Interviewer: The target is a KTSC domain-containing protein from Aliarcobacter: MEMIPVSSSAISHIGYDKNTKQMKITFKGSGTYDYCNVPESVFEAFKNASSIGTHYSKYIKDKYNCF

The starting nanobody, numbered sequentially rather than by an antibody scheme, is: QVQLVETGGGLVQPGGSLRLSCTASGFTFSDNYMNWVRQAPGKGLEWLSGINSDGDNAYYADSVKGRFTISRDNAKNTLYLQMNSLQPDDTAVYFCAKITETYDEDNDRLTREYYWGQGTQVTVSS

Designer: Every structure and binding outcome here is a computational prediction, not a measurement.

Interviewer: The first round is p.Glu101Tyr, in the binder's CDR3 loop. Glu101 hydrogen-bonds to target Tyr35 and Tyr56, and through its backbone to target Lys61 and Asp62. How does the variant stack up against the start, our baseline?

Designer: It is predicted to fall behind, so the baseline stays. No reliable binding arrangement emerges. A bulky ring probably cannot replace a carboxylate that accepts hydrogen bonds from two tyrosines.

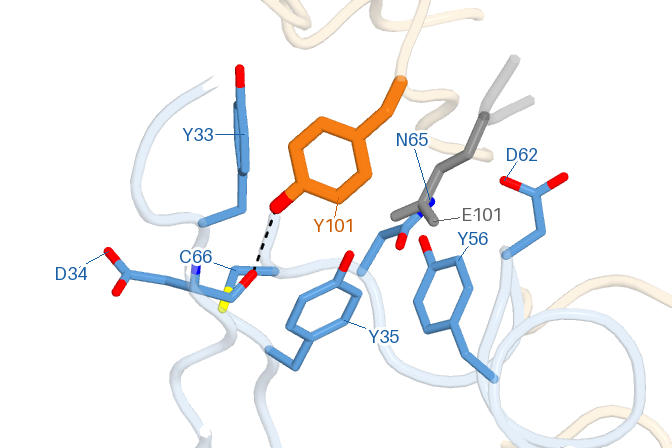
The p.Glu101Tyr site near target Tyr35, Tyr56 and Asp62, with the old side chain gray, the new one orange and target residues blue. Each close-up shows one of several predicted models, with close polar atoms joined by dashes; the description keeps to bonds found in a majority of the models.

Interviewer: Next, p.Glu101Asp comes with p.Ile99Leu, also in CDR3, where Ile99 rests against target Asn65 and Phe67. True or false: this variant would outperform the baseline.

Designer: False, the two are predicted to roughly tie, and neither substitution is kept. Asp101 retains both tyrosine bonds, while Leu99 covers the same target residues plus Cys66. Preserving each side chain's chemistry seems to preserve its role.

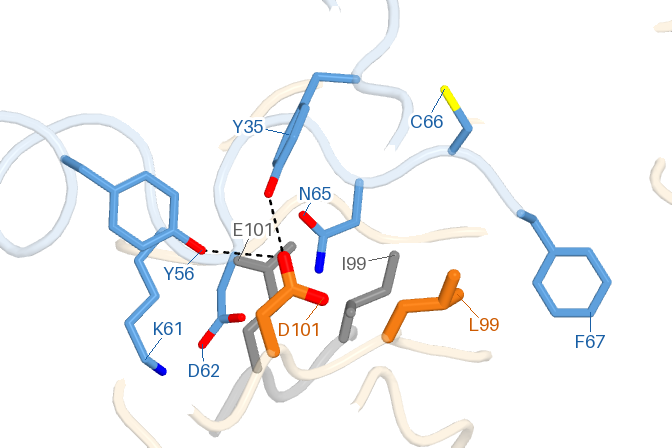
Substitutions p.Ile99Leu and p.Glu101Asp with target Tyr35, Tyr56, Asn65 and Phe67.

Interviewer: Now p.Glu101Lys replaces that tyrosine-binding glutamate, and p.Thr100Tyr changes a neighbor that only grazes target Asp62. Explain what they do to binding.

Designer: They are predicted to impair it and are dropped. The complex cannot be modelled with confidence. Lysine cannot accept the glutamate's hydrogen bonds, a plausible cause, although the added bulk at position 100 may contribute.

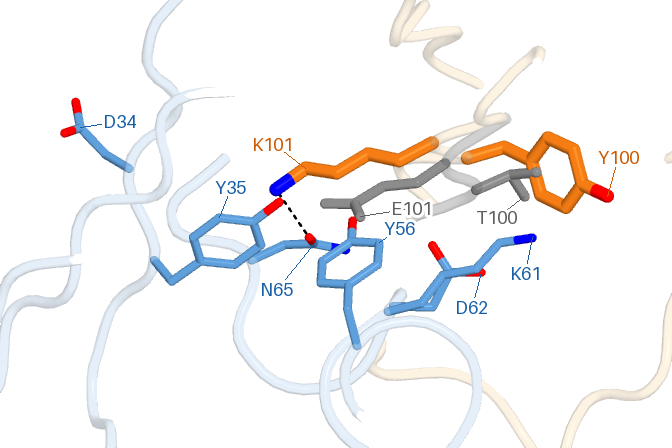
Substitutions p.Thr100Tyr and p.Glu101Lys with target Tyr35, Tyr56 and Asp62.

Interviewer: Further along CDR3 come p.Tyr103Phe and p.Glu105Asp. Tyr103 lies against target Ala10 and Phe27, while Glu105 has no consistent partner. Harmful or helpful?

Designer: Helpful, according to the prediction, and this becomes the baseline. Phe103 keeps both contacts, and Asp105 remains unengaged. Elsewhere, binder Asp31 gains a salt bridge to target Lys63, while binder Asp108 loses its bonds to target Ser30. A ring without a hydroxyl may suit the nonpolar patch better, but neither substitution can be credited alone.

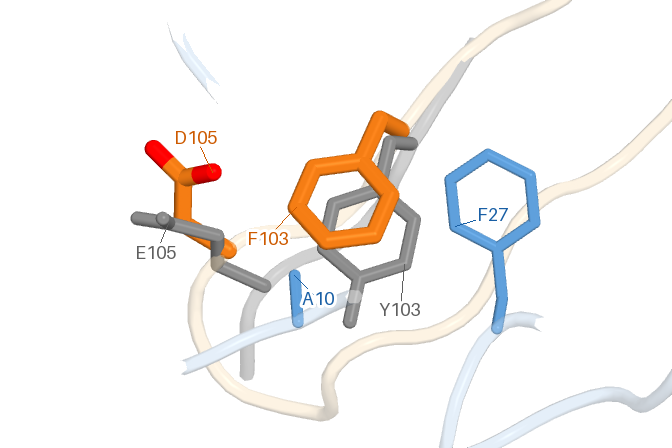
Substitutions p.Tyr103Phe and p.Glu105Asp with target Ala10 and Phe27.

Interviewer: Take p.Ile99Tyr with p.Arg112Val, both in CDR3. Ile99 contacts target Asn65 and Phe67; Arg112 leans on target Tyr33 and bonds to the backbone of target Asp34. Does the variant bind more tightly than the baseline?

Designer: No, far less tightly in the prediction, so it is set aside. There is no dependable structure to inspect. Tyrosine may crowd position 99, and valine cannot supply arginine's reach or hydrogen bond.

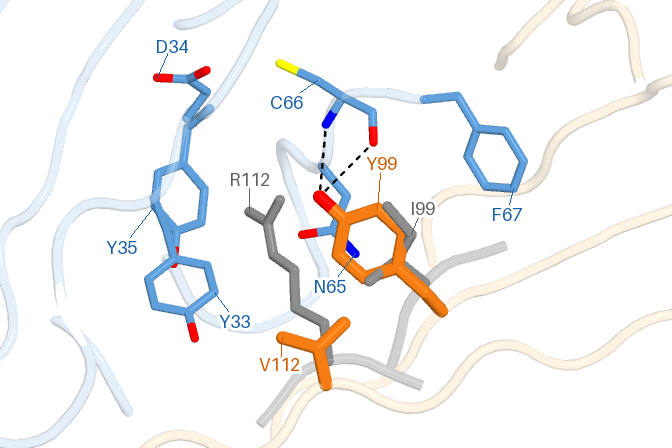
Substitutions p.Ile99Tyr and p.Arg112Val with target Tyr33, Asp34, Asn65 and Phe67.

Interviewer: In CDR1, p.Asn32Lys replaces a residue that just brushes target Asp62. How does it compare with the baseline?

Designer: It is computed to be far behind, so Asn32 stays. A positive charge near an aspartate sounds attractive, yet the binder finds no convincing placement. The contacts do not explain why.

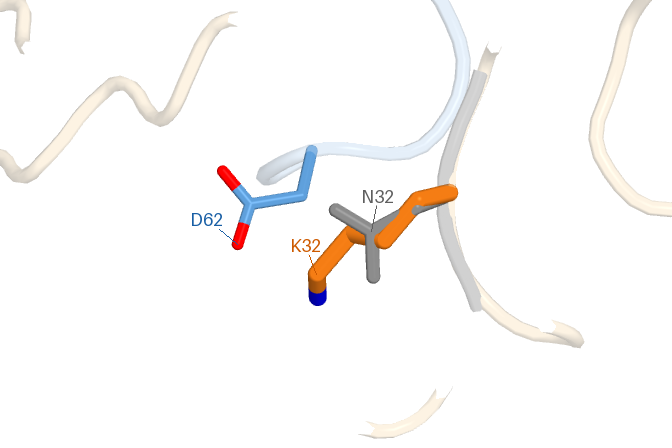
The p.Asn32Lys variant laid onto the earlier design's pose, beside target Asp62.

Interviewer: Back in CDR3, consider p.Phe103Leu with p.Leu110Pro. Phe103 touches target Ala10 and Phe27. Leu110 sits against target Phe27 and Tyr33, and its backbone bonds to target Ser30 and Tyr33. True or false: the pair would beat the baseline.

Designer: False, it is expected to underperform by a wide margin and is discarded. Its position on the target is uncertain. Proline restricts the backbone and removes an amide hydrogen, which could disrupt those bonds, while leucine may cover less surface than the ring at 103.

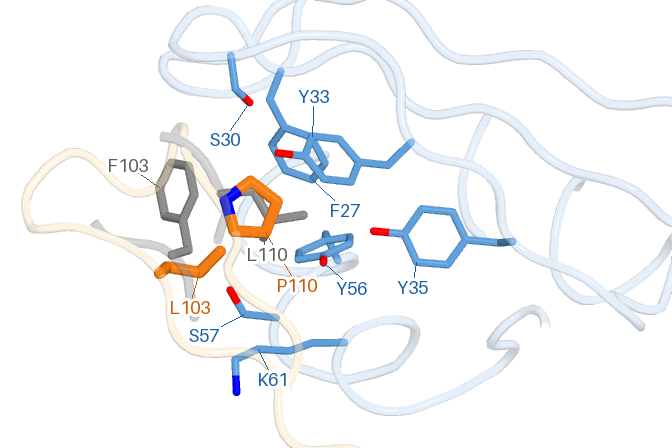
Substitutions p.Phe103Leu and p.Leu110Pro with target Phe27, Ser30, Tyr33 and Tyr56.

Interviewer: This round is p.Tyr33Arg, in CDR1. The binder's Tyr33 hydrogen-bonds to target Asn37, lies along target Lys63 to Asn65, and shares a backbone bond with target Asp62. Explain its effect on binding.

Designer: It enhances predicted binding and joins the baseline. Arg33 keeps the bonds to target Asn37 and Asp62 and adds others to the backbone of target Cys36 and Asn65. Its long side chain ends in several hydrogen-bond donors, which probably suit the backbone carbonyls gathered here.

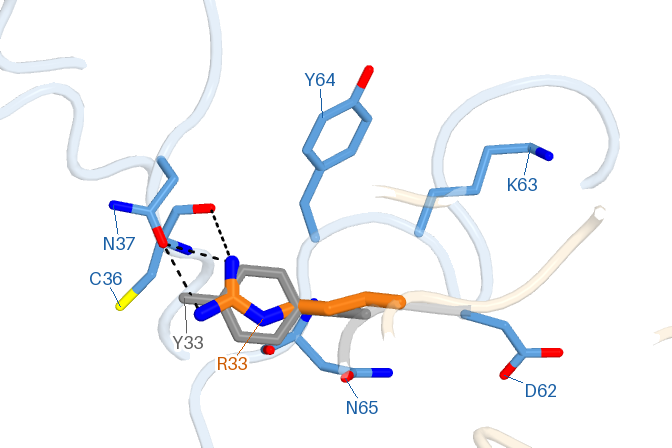
Substitution p.Tyr33Arg with target Cys36, Asn37 and Asp62 to Asn65.

Interviewer: Then come p.Asp31Ile in CDR1 and p.Tyr59Arg in CDR2. Asp31 forms the salt bridge with target Lys63, and Tyr59 touches target Asn37. Is the pair harmful or helpful?

Designer: Very harmful, as modelled, so neither is retained. Ile31 hardly reaches the target. Arg59 hydrogen-bonds to target Asn37, but binder Arg33 loses its own bond to that residue and its contact with target Tyr64. The missing salt bridge, competition between the arginines, or both could be responsible.

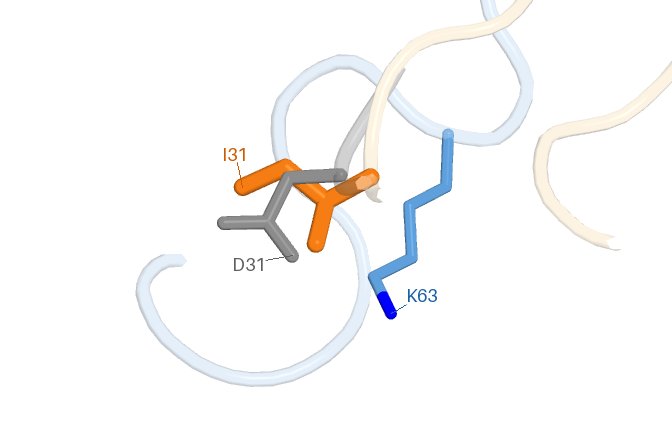
Substitution p.Asp31Ile beside target Lys63.

Interviewer: What about p.Asp108Gly in CDR3? Asp108 now rests on target Ala10 and shares a backbone bond with target Gly29. Does this variant bind more tightly?

Designer: Yes, it is predicted to bind far more tightly, and it becomes the baseline. Gly108 makes backbone bonds with both target Gly29 and Ser30. Binder Arg33 also reaches more of the target's backbone, although a few bonds disappear, including that from binder Glu101 to target Tyr35. Glycine's conformational freedom may let the two loops fit together with less strain.

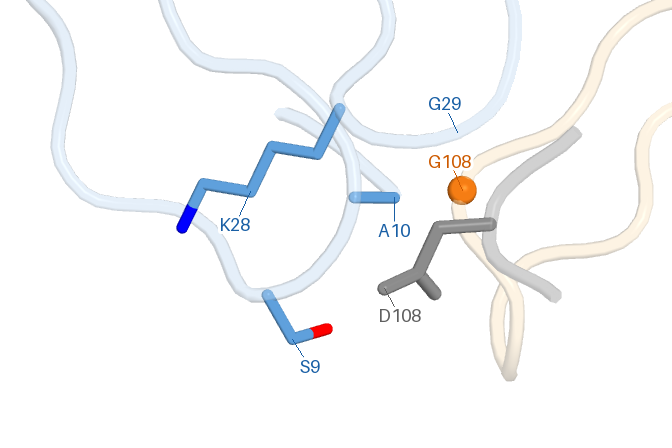
Substitution p.Asp108Gly with target Ser9, Ala10, Lys28 and Gly29.

Interviewer: Nearby, p.Asp105Tyr changes a residue that only skims target Ser9 and Ala10. Where does it stand against the baseline?

Designer: Roughly level in the prediction, so Asp105 remains. Tyr105 reaches target Gly53, while binder Arg33 gives up some backbone bonds and regains one to the side chain of target Asn37. Position 105 seems peripheral enough to accept quite different residues.

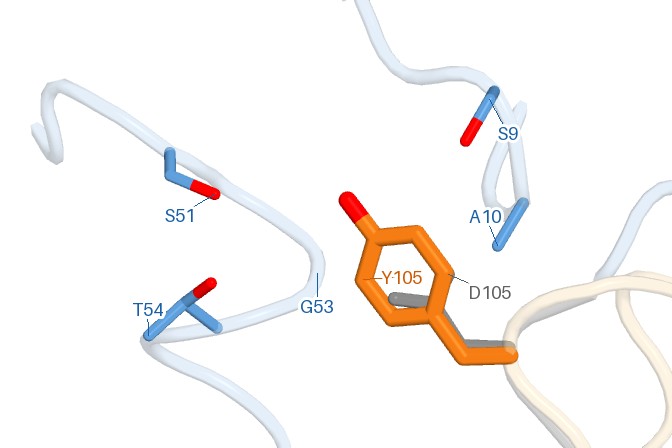
Substitution p.Asp105Tyr with target Ser9, Ala10 and Gly53.

Interviewer: Next is p.Arg33Ser. In the baseline, this CDR1 arginine bonds to the target backbone at Cys36, Asn37, Lys63, Tyr64 and Asn65. True or false: serine would do better.

Designer: False, it is predicted to do far worse, and arginine stays. Of those bonds, Ser33 keeps only the one to target Asn65, though its backbone still pairs with target Asp62. Serine is probably too short to bridge both stretches of the target, and new contacts at binder Glu101 apparently cannot compensate.

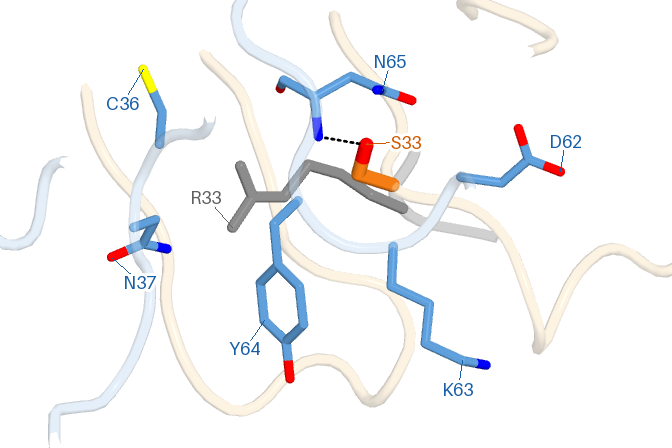
Substitution p.Arg33Ser with target Cys36, Asn37 and Asp62 to Asn65.

Interviewer: In CDR2, p.Ser53Val alters a residue in marginal contact with target Lys63. What does that do to binding?

Designer: It leaves predicted binding about unchanged and is not adopted. Val53 settles against target Lys63, while binder Asn32 loses contact with target Asp62. A small gain may simply offset a small loss.

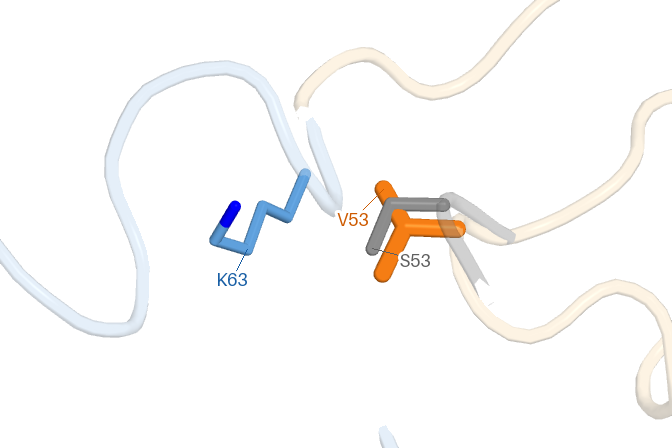
Substitution p.Ser53Val beside target Lys63.

Interviewer: With p.Arg33Phe, a ring replaces the arginine that bonds to the target backbone and lies against target Lys63 and Tyr64. Harmful or helpful?

Designer: Harmful, the prediction suggests, so the baseline holds. Phe33 retains only the backbone pairing with target Asp62. Its ring has no hydrogen-bond donor, which suggests that size alone does not satisfy this site.

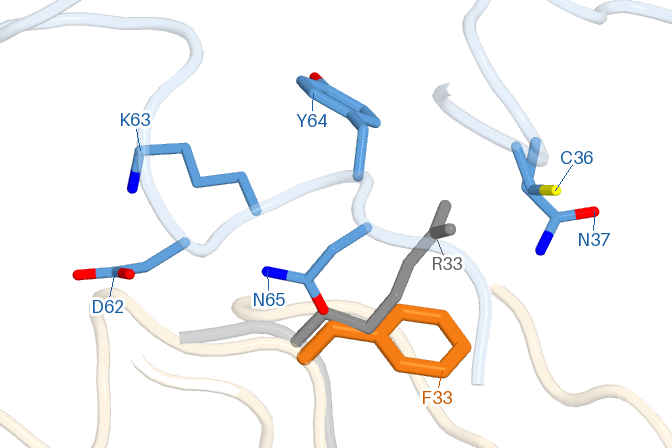
Substitution p.Arg33Phe with target Cys36, Asn37 and Asp62 to Asn65.

Interviewer: Now p.Asn32Arg in CDR1 accompanies p.Gly108Asn in CDR3. Asn32 rests against target Asp62, and Gly108 pairs with the backbone of target Gly29 and Ser30. Is binding tighter than the baseline's?

Designer: No, it is computed to be far weaker, and both are dropped. Arg32 forms a salt bridge with target Asp62, but the one between binder Asp31 and target Lys63 disappears. Asn108 contacts target Ser9 and Ala10 and keeps the Gly29 bond, yet loses Ser30. Either substitution could be costly, since lysine at 32 and aspartate at 108 also fare worse than the baseline residues.

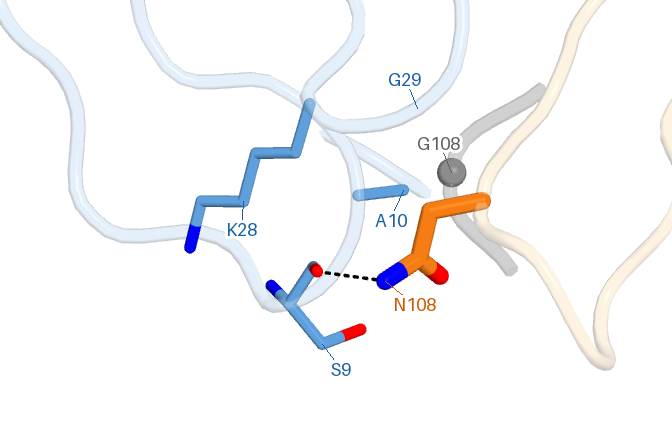
Substitution p.Gly108Asn with target Ser9, Ala10, Lys28 and Gly29.

Interviewer: Consider p.Leu110Met in CDR3. Leu110 nestles among target Phe27, Tyr33 and Tyr56, with backbone bonds to target Ser30 and Tyr33. How does it stack up?

Designer: Roughly level in predicted binding, so leucine stays. Met110 keeps those contacts except for target Tyr56, and binder Asp105 picks up target Ser9 and Gly53. This aromatic patch appears to accept either hydrophobic side chain.

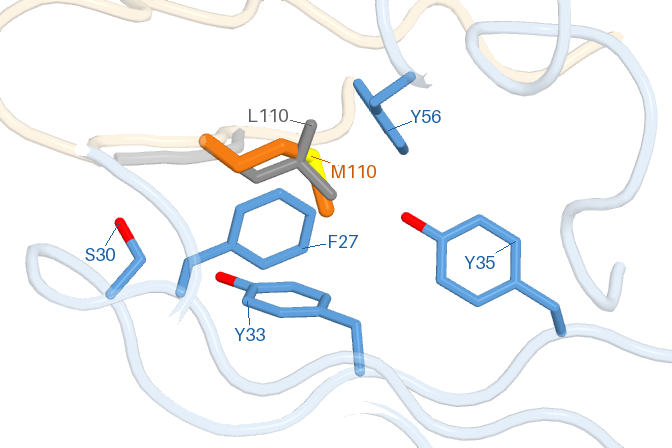
Substitution p.Leu110Met with target Phe27, Ser30, Tyr33 and Tyr56.

Interviewer: Which design comes out best overall?

Designer: The one carrying p.Tyr33Arg, p.Tyr103Phe, p.Glu105Asp and p.Asp108Gly. It is predicted to bind far better than the start, with a confidently modelled interface. Its sequence is: QVQLVETGGGLVQPGGSLRLSCTASGFTFSDNRMNWVRQAPGKGLEWLSGINSDGDNAYYADSVKGRFTISRDNAKNTLYLQMNSLQPDDTAVYFCAKITETFDDDNGRLTREYYWGQGTQVTVSS

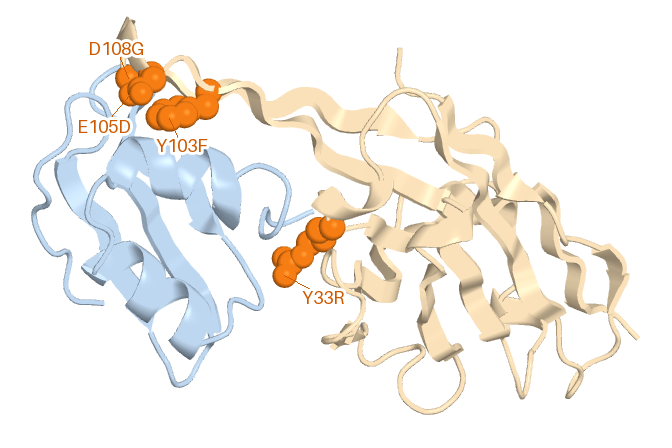
The whole final complex, with the target pale blue, the binder pale orange and side chains that differ from the start as orange spheres.

Interviewer: So what does this target want from a binder?

Designer: The predictions favor hydrogen bonds to its backbone. Arginine at binder position 33 bridges two target segments and outperforms tyrosine, phenylalanine and serine. Glycine at 108 pairs with target Gly29 and Ser30. Position 101 favors a carboxylate, glutamate or aspartate, facing target Tyr56.

They also favor nonpolar cover for the target's aromatic residues: phenylalanine at binder position 103 and leucine or methionine at 110 around target Phe27, and isoleucine or leucine at 99 against target Phe67. Binder Asn35, Val37, Trp47, Ala97 and Tyr114 surround Phe67 too, though none is varied. Binder Asp31 and Arg112 look worth keeping, but the evidence for them, as for positions 99 and 103, comes from paired substitutions. Positions 53 and 105 appear tolerant.

The predictions argue against lysine at 32 and tyrosine at 101. Less directly, they disfavor arginine at 32, tyrosine at 99, lysine at 101 and proline at 110. An extra contact or a nearby opposite charge is not enough to justify a substitution, especially if existing bonds are lost in exchange.